Scientist: What stands out on this target is a tryptophan that a binder can lie against, with a phenylalanine and several aspartates nearby. The target is a HEAT repeat domain-containing protein from an unclassified Gemmatimonadota, and the binder is a nanobody. Here are the two starting sequences.
Target: MRKGSVVSFGMLGGMVAGFVLWSRQQVADRQSLFSDSPVRRLAALSYLRSQADGQTVTLLRDYLAWEPKPELRRRARRLLRRVERSLA
Starting nanobody: QVQLQESGGGLVQAGGSLRLSCAASGSIISLYPTTWYRQAPGKQREWVATMSSAGNTYYASSVEGRFTLSRDNAKNTVYLQMNSLKPEDTAVYYCNLKTTRGNYWGQGTQVTVSS

Here is the predicted structure of the unmutated complex.
Amino acid sequence: MRKGSVVSFGMLGGMVAGFVLWSRQQVADRQSLFSDSPVRRLAALSYLRSQADGQTVTLLRDYLAWEPKPELRRRARRLLRRVERSLA
Amino acid sequence: QVQLQESGGGLVQAGGSLRLSCAASGSIISLYPTTWYRQAPGKQREWVATMSSAGNTYYASSVEGRFTLSRDNAKNTVYLQMNSLKPEDTAVYYCNLKTTRGNYWGQGTQVTVSS
């Protein structure tokens, strides 16, 4: 069931309701990169900062070609450069 | 001026398939990304899938593995193949094209999945 918040877990056993709900929220934030809401897109960019890999480079390049807002393009460009350096 | 026309929606049984089409006026589908969104009654519009101008495809986790984007540049059309449909896929589906000149939406096509 839904737990909302807590808690303590043995790693596998504690992945029950609370972790599942938290995980789904994190996945939704990442999957908001192409949302029609700029606020959700900003949140998705922030989430990607902690989850970068080689697939992130292709995603960010495609996102940059898609994103109309200059502020979000600047953030994505900065993130892309950071990810490219960290994978070199 | 870009006009988008969605088609292919309808009523289908759970487990069934539909193919949505998004046809654009002019030869612009290969120049700009095409995105599908959906909105169920009482819910916020949600992202479904995006095809980049380069042809790369991205899917929401709720549809990945079941939905597939493709495009036919000669017909200036992007397709969304929807397989293994579930009642929670019931929504109005919209295609969206963001260009340097504007943000264009179709009128939407209703998809209804009965159990």

Colleague: Numbering simply runs along each chain, not by an antibody scheme. The tryptophan is the target's Trp66, next to Ala65 and near Pro68. Phe34 and Asp36 sit on a loop, and Asp62 on a helix. In the starting model, the nanobody's CDR1 and CDR3 meet Trp66, CDR2 covers Phe34 and Asp62, and framework Arg45 forms a salt bridge with Asp36. The structures and the binding effects here are all computed, and only experiments could confirm them.

Scientist: Let's call the best design so far the parent, and compare each step with it. The first mutation is Thr35Lys, in CDR1. What does Thr35 do, and what happens with lysine there?

Colleague: Thr35 is a small polar residue that hydrogen-bonds to the target's Trp66. Thr35Lys is predicted to diminish binding greatly, so the parent stays as it is. The model no longer settles on a reliable placement, so there are no new contacts to read. Probably a long, charged chain suits this spot beside an aromatic residue poorly.

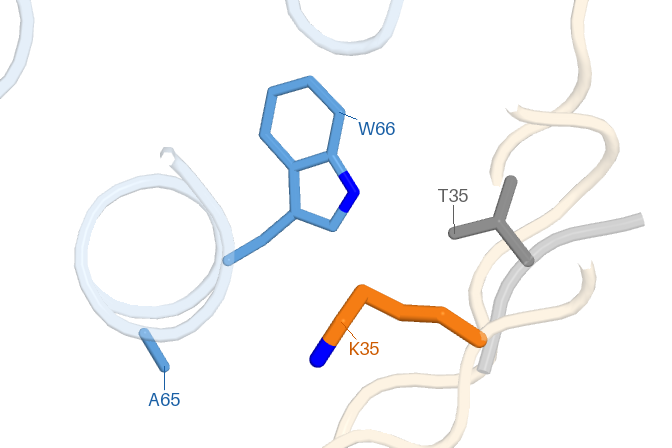
Close-up of Thr35Lys near the target's Ala65 and Trp66, with the old side chain in gray, the new one in orange and the target's residues in blue. The close-ups each come from a single predicted structure, whose polar contacts are dashed; the text follows the consensus of the predictions, so the two can differ.

Scientist: Next is Tyr58Lys in CDR2. The tyrosine lies against the target's Phe34, Leu59 and Asp62, and also hydrogen-bonds to Asp62. Lysine could attract that aspartate, so does it compensate?

Colleague: Not according to the prediction: binding is strongly diminished, and the parent is kept. Again the variant has no dependable pose. A likely reason is that lysine's charge cannot replace an aromatic ring against Phe34 and Leu59.

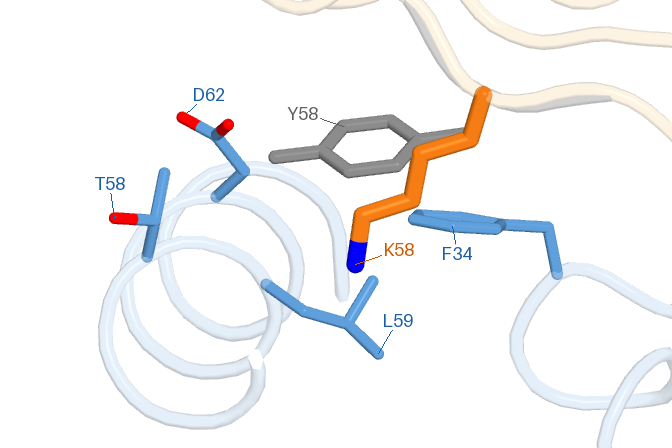
Close-up of Tyr58Lys, laid onto the earlier design's pose, with the target's Phe34, Thr58, Leu59 and Asp62.

Scientist: The following step stays in CDR2 with Ser52Met/Tyr59His. Ser52 touches Asp62 and hydrogen-bonds to it, while Tyr59 only grazes the target's Gln31. What does the pair do?

Colleague: Together they are predicted to boost binding, and the double mutant becomes the parent. Met52 still rests against Asp62 but gives up the hydrogen bond, and His59 has no lasting contact with the target. The contacts don't explain the gain, and nothing here separates one mutation from the other.

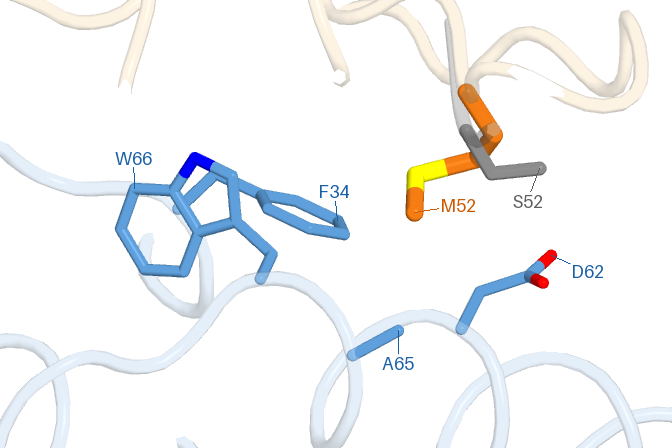
Close-up of Ser52Met with the target's Phe34, Asp62, Ala65 and Trp66.

Scientist: Now three mutations at once: Thr35Phe/Thr50Leu/Lys98Trp. Thr35 has its hydrogen bond to Trp66, Thr50 in CDR2 sits on Phe34, and Lys98 in CDR3 lies along Trp66 and Pro68. Do greasier side chains suit this surface?

Colleague: This set is predicted to diminish binding severely, so the parent remains the Met52/His59 design. The model finds no trustworthy arrangement for any of the new residues. Extra bulk and lost polarity may be to blame, but the step can't say at which position.

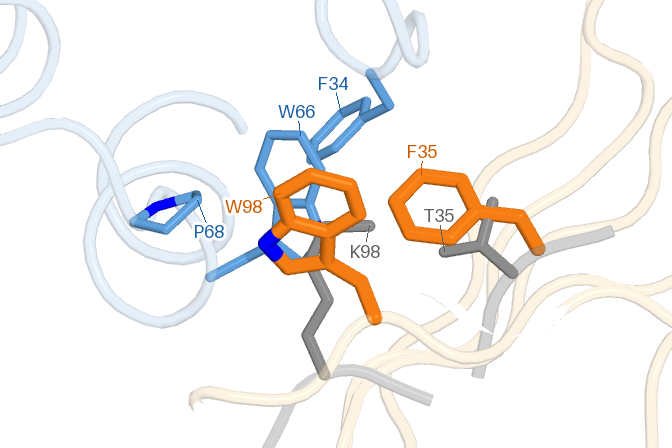
Close-up of Lys98Trp and Thr35Phe with the target's Phe34, Trp66 and Pro68.

Scientist: Then comes Thr50Tyr/Asn56Val/Tyr58Val, all in CDR2. What is at stake there?

Colleague: Thr50 covers Phe34, Asn56 hydrogen-bonds to Asp62, and Tyr58 does both jobs, reaching Leu59 as well. With all three replaced, binding is predicted to drop sharply, and the parent is unchanged. No credible pose emerges. Valine can't form side-chain hydrogen bonds, so two polar links to Asp62 are probably lost, though the larger residue at 50 may matter too.

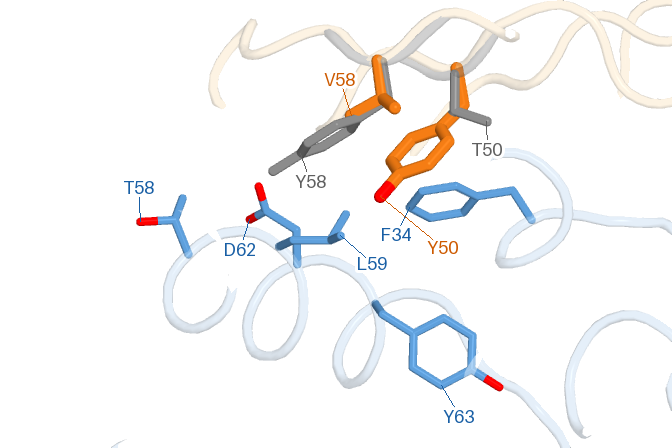
Close-up of Tyr58Val and Thr50Tyr, laid onto the earlier design's pose, with the target's Phe34, Thr58, Leu59, Asp62 and Tyr63.

Scientist: The next step is Pro33Ala/Asn56Tyr. Pro33, in CDR1, rests on Trp66, and Asn56 holds Asp62 by a hydrogen bond. How does this pair fare?

Colleague: The pair is predicted to weaken binding by a wide margin, and it is not carried forward. Ala33 still meets Trp66, but Tyr56 merely brushes Asp62. Elsewhere, Thr35 loses its hydrogen bond to Trp66, and Ser61 loses one to the target's Gln31. The fall fits this loss of polar contacts, but the two mutations can't be told apart.

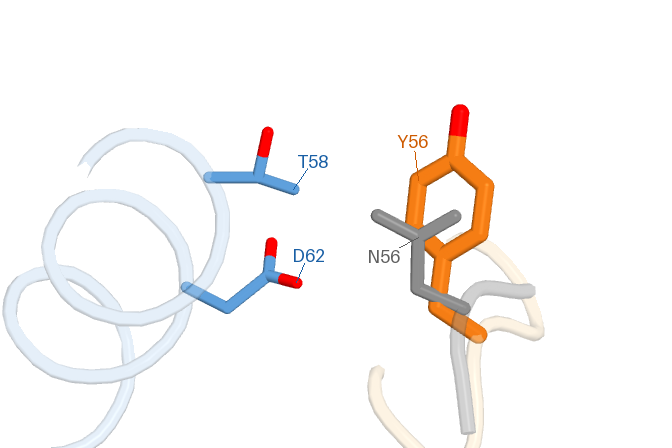
Close-up of Asn56Tyr with the target's Thr58 and Asp62.

Scientist: Position 33 changes again in Pro33Leu/Thr50Ala/Lys98Arg. The old residues touch Trp66, Phe34, and Trp66 with Pro68, respectively. What does the prediction say?

Colleague: Binding is expected to be much weaker, so the parent stands. Yet many contacts look sound. Leu33 reaches Ala65 as well as Trp66, Ala50 remains on Phe34, and Arg98 keeps Lys98's contacts while adding a hydrogen bond to the backbone of Trp66. Met52 also gains Phe34. On the other side, Ser61 loses its hydrogen bond to Gln31, and framework Trp105 comes away from Asp36. Those losses seem too small to explain the result.

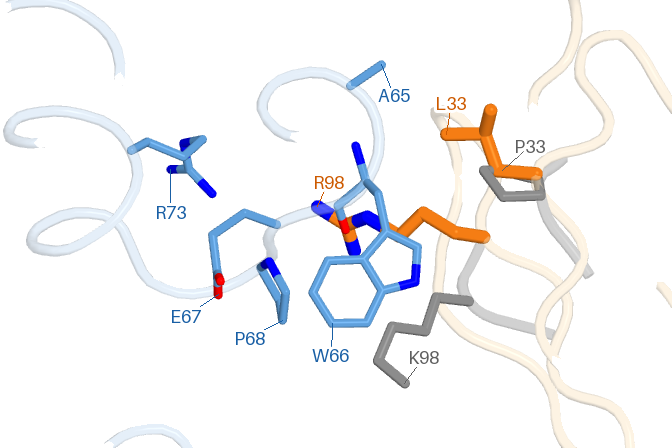
Close-up of Lys98Arg and Pro33Leu with the target's Ala65, Trp66, Glu67, Pro68 and Arg73.

Scientist: Arginine at 98 returns in Pro33Phe/Met52Ser/Lys98Arg, which also restores the original serine at 52. Pro33 and Lys98 still lie on Trp66, and Met52 is against Asp62. Is this combination any different?

Colleague: It is: this one is predicted to boost binding, and it becomes the parent, with His59 retained. Phe33 spreads over Asp62, Ala65 and Trp66. Ser52 regains its hydrogen bond to Asp62, and Arg98 again bonds to the backbone of Trp66 while covering Trp66 and Pro68. Thr35 loses its hydrogen bond to Trp66, so that bond does not appear essential. The aromatic ring at 33 is a plausible contributor, but the three mutations arrive together.

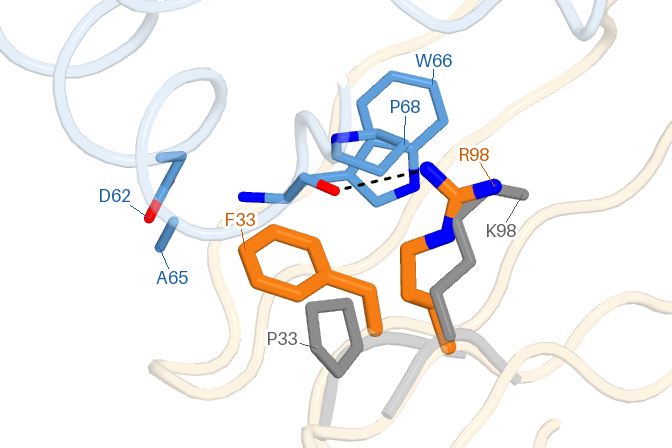
Close-up of Lys98Arg and Pro33Phe with the target's Asp62, Ala65, Trp66 and Pro68.

Scientist: From this parent, the step is Phe33Gln/Thr50Ser/Ser52Pro. That touches the new phenylalanine, the threonine on Phe34 and the serine bonded to Asp62. What follows?

Colleague: The trio is predicted to diminish binding, and the parent is retained. Gln33 contacts Phe34 and Trp66 but no longer Asp62 or Ala65. Ser50 keeps Phe34, while Pro52 touches Asp62 without the hydrogen bond. Swapping an aromatic ring for a polar chain probably costs something at 33, though the share of each mutation is unknown.

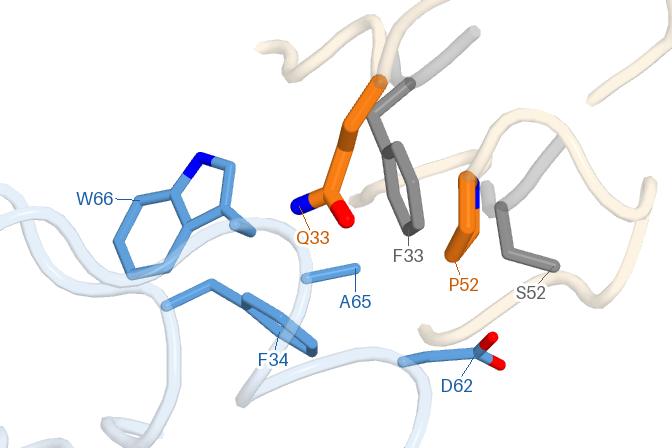
Close-up of Phe33Gln and Ser52Pro with the target's Phe34, Asp62, Ala65 and Trp66.

Scientist: What about Ser52His/Arg98Gln? It changes the hydrogen bond to Asp62 in CDR2 and the arginine on Trp66 and Pro68 in CDR3.

Colleague: Weaker binding is predicted here too, so neither mutation is kept. His52 stays against Asp62 but loses the hydrogen bond. Gln98 still bonds to the backbone of Trp66 and covers its side chain, but leaves Pro68. Ala60 gains a contact with Gln31, which evidently doesn't make up the difference. Glutamine is shorter than arginine and uncharged, which may explain its smaller reach.

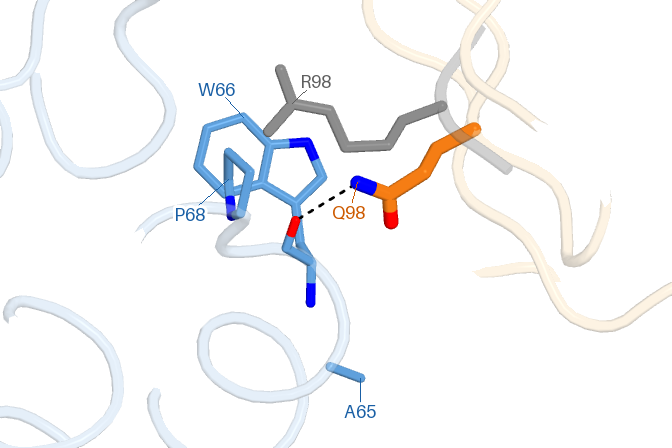
Close-up of Arg98Gln with the target's Ala65, Trp66 and Pro68.

Scientist: The next set is Thr34Ala/Arg98Lys/Gly102Val. Thr34 in CDR1 and Gly102 in CDR3 have no steady contact with the target, so only Arg98 is at the interface. Does the set matter?

Colleague: Hardly: predicted binding is about the same, and the parent stays. Lys98 holds on to Trp66 and Pro68 but drops the backbone hydrogen bond, while Ala34 and Val102 remain clear of the target. Lysine and arginine are both long and positively charged, which may be why little changes. Even so, small opposing effects could be hidden in a triple mutant.

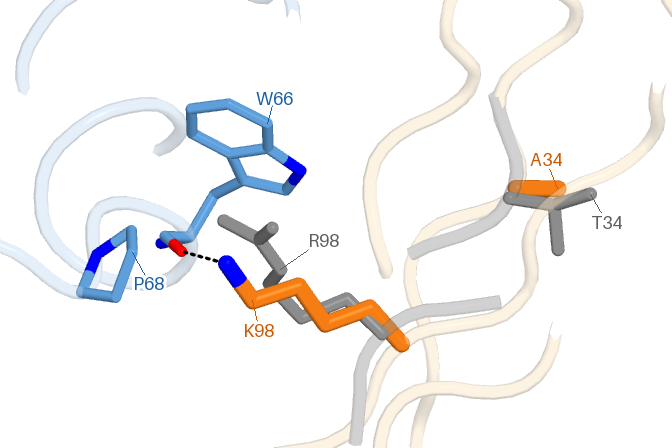
Close-up of Arg98Lys and Thr34Ala with the target's Trp66 and Pro68.

Scientist: Now a single mutation, Ala54Arg in CDR2. Ala54 doesn't touch the target, but Asp62 is in the area. Does a positive charge find it?

Colleague: Only marginally. Predicted binding is essentially unchanged, and the parent is kept. Arg54 makes a fleeting contact with Asp62. The opposite charges should attract, but the model shows no firm interaction, which fits the flat result.

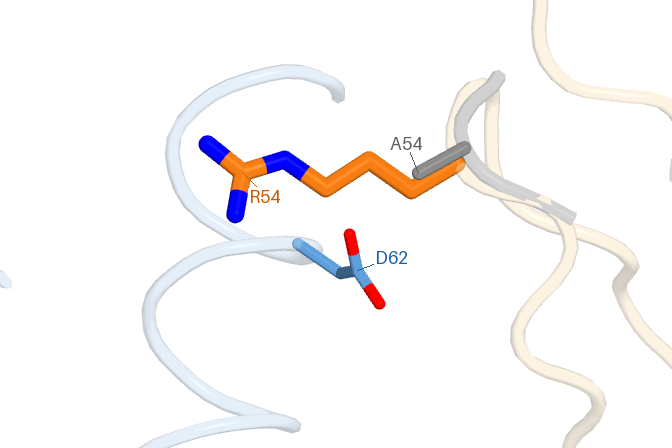
Close-up of Ala54Arg with the target's Asp62.

Scientist: Phe33Pro then puts the starting residue back at 33 by itself. The phenylalanine covers Asp62, Ala65 and Trp66. Is it really needed?

Colleague: The prediction suggests so: proline alone is expected to diminish binding, and the parent keeps Phe33. Pro33 touches only Trp66. Arg98 also loses its hydrogen bond to the backbone of Trp66 and sits near the target's Arg41, a like charge. Proline's smaller, non-aromatic side chain probably covers less of this surface.

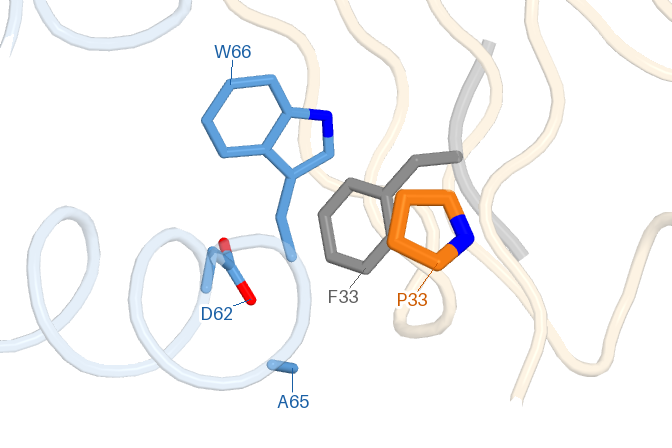
Close-up of Phe33Pro with the target's Asp62, Ala65 and Trp66.

Scientist: Gly102Val is next, this time without companions. Gly102 touches nothing on the target, so can it have any effect?

Colleague: It can: the mutation is predicted to boost binding, and Val102 joins the parent. Val102 has no steady target contact either, but its surroundings shift. Phe33 now also reaches Phe34, Arg45 adds a closer contact with Asp36, and Thr100 in CDR3 meets Ala65, while Arg98 loses its backbone hydrogen bond. Valine is bulkier and less flexible than glycine, so it may steady the CDR3 loop, an indirect effect.

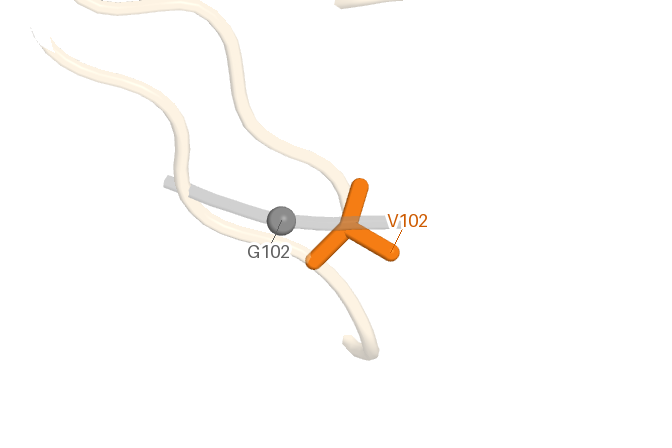
Close-up of Gly102Val, with no target residue close enough to be drawn.

Scientist: With that parent, the step is Phe33Leu/Tyr58Phe/Arg98Trp. Phe33 and Tyr58 are on Phe34 and Asp62, among others, and Arg98 is on Trp66 and Pro68. All the replacements are still large. Is that enough?

Colleague: It seems not, as binding is predicted to be far weaker and the parent is unchanged. Leu33 keeps Phe34 and Trp66 but misses Asp62 and Ala65. Phe58 holds the greasy contacts and adds the target's Thr58, yet has no hydroxyl to bond with Asp62. Trp98 loses Pro68. Tyr37 and Arg45 come away from Asp36's side, and Thr100 leaves Ala65. Lost polarity and charge may contribute, but no single mutation can be blamed.

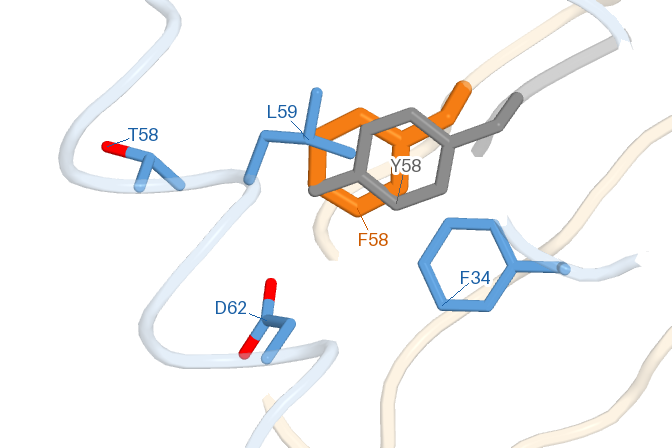
Close-up of Tyr58Phe with the target's Phe34, Thr58, Leu59 and Asp62.

Scientist: Phe33Pro comes round again, now with Val102 present. Phe33 touches Phe34, Asp62, Ala65 and Trp66 in this parent. Does the background alter the outcome?

Colleague: The direction is the same, but the cost is larger: binding is predicted to diminish greatly, and Phe33 stays. Pro33 keeps only Trp66. Arg45 loses its packing against Asp36, and Thr100 lets go of Ala65 and Trp66. The ring at 33 probably supports more of the interface in this background.

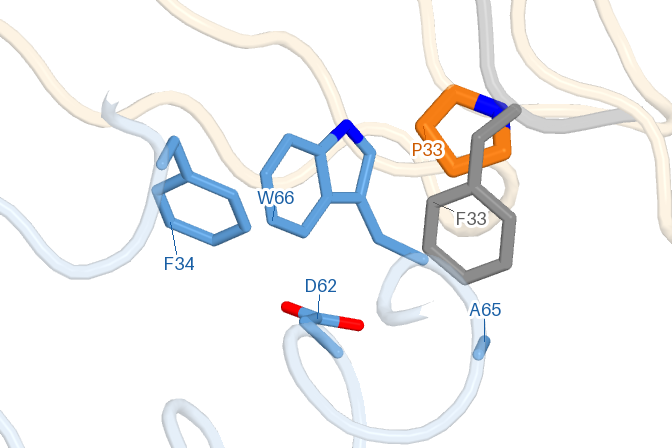
Close-up of Phe33Pro with the target's Phe34, Asp62, Ala65 and Trp66.

Scientist: So which design comes out on top, and how does it compare with the start?

Colleague: It is the parent that gained Val102. It carries Pro33Phe/Tyr59His/Lys98Arg/Gly102Val relative to the start, with Ser52 back to the original. Its binding is predicted to be far stronger than the starting design's, and its modelled interface is confident.
Final nanobody: QVQLQESGGGLVQAGGSLRLSCAASGSIISLYFTTWYRQAPGKQREWVATMSSAGNTYHASSVEGRFTLSRDNAKNTVYLQMNSLKPEDTAVYYCNLRTTRVNYWGQGTQVTVSS

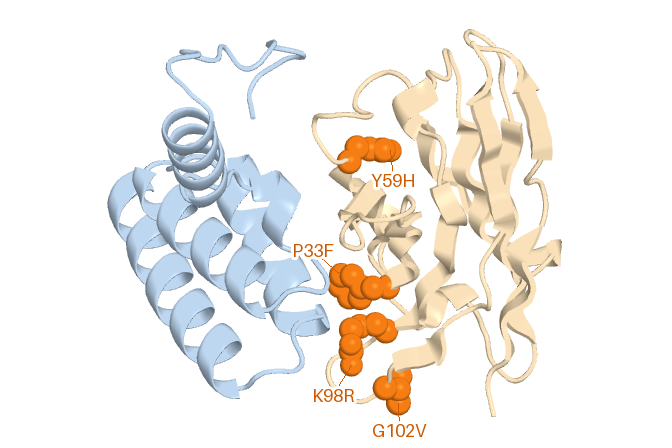
The whole final complex, with the target in pale blue, the binder in pale orange and the side chains that differ from the start as orange spheres.

Scientist: What does this target want from a binder, then?

Colleague: The predictions favor a large aromatic side chain at 33, spread over Trp66 and its neighbors. Phenylalanine over proline is the best-supported lesson, since that swap was isolated in two backgrounds. At 58 they favor tyrosine, whose ring covers Phe34 and Leu59 while it hydrogen-bonds to Asp62. Lysine there fails alone, while valine and phenylalanine fail only in company.

Scientist: And the other positions?

Colleague: At 98, a long, positively charged residue looks best against Trp66 and Pro68. Arginine and lysine both serve, while glutamine and tryptophan appear only in losing combinations. Small polar residues suit 35, 50 and 52, and asparagine suits 56, where it bonds to Asp62. The evidence is clearest against lysine at 35. Most other replacements at these positions were tested in groups, and methionine at 52 was even part of a gain. Arg45 against Asp36, with Tyr37 and Trp47 around Phe34, looks valuable too, but was never varied.

Scientist: What should a designer avoid?

Colleague: The predictions advise against lysine at 35 or 58, and against giving up the ring at 33. They also caution against trading the polar partners of Asp62 for purely greasy ones, though that rests on combined mutations. And a residue needn't touch the target to matter: valine at 102 is predicted to help from a distance, whereas arginine at 54, close to Asp62, changes almost nothing.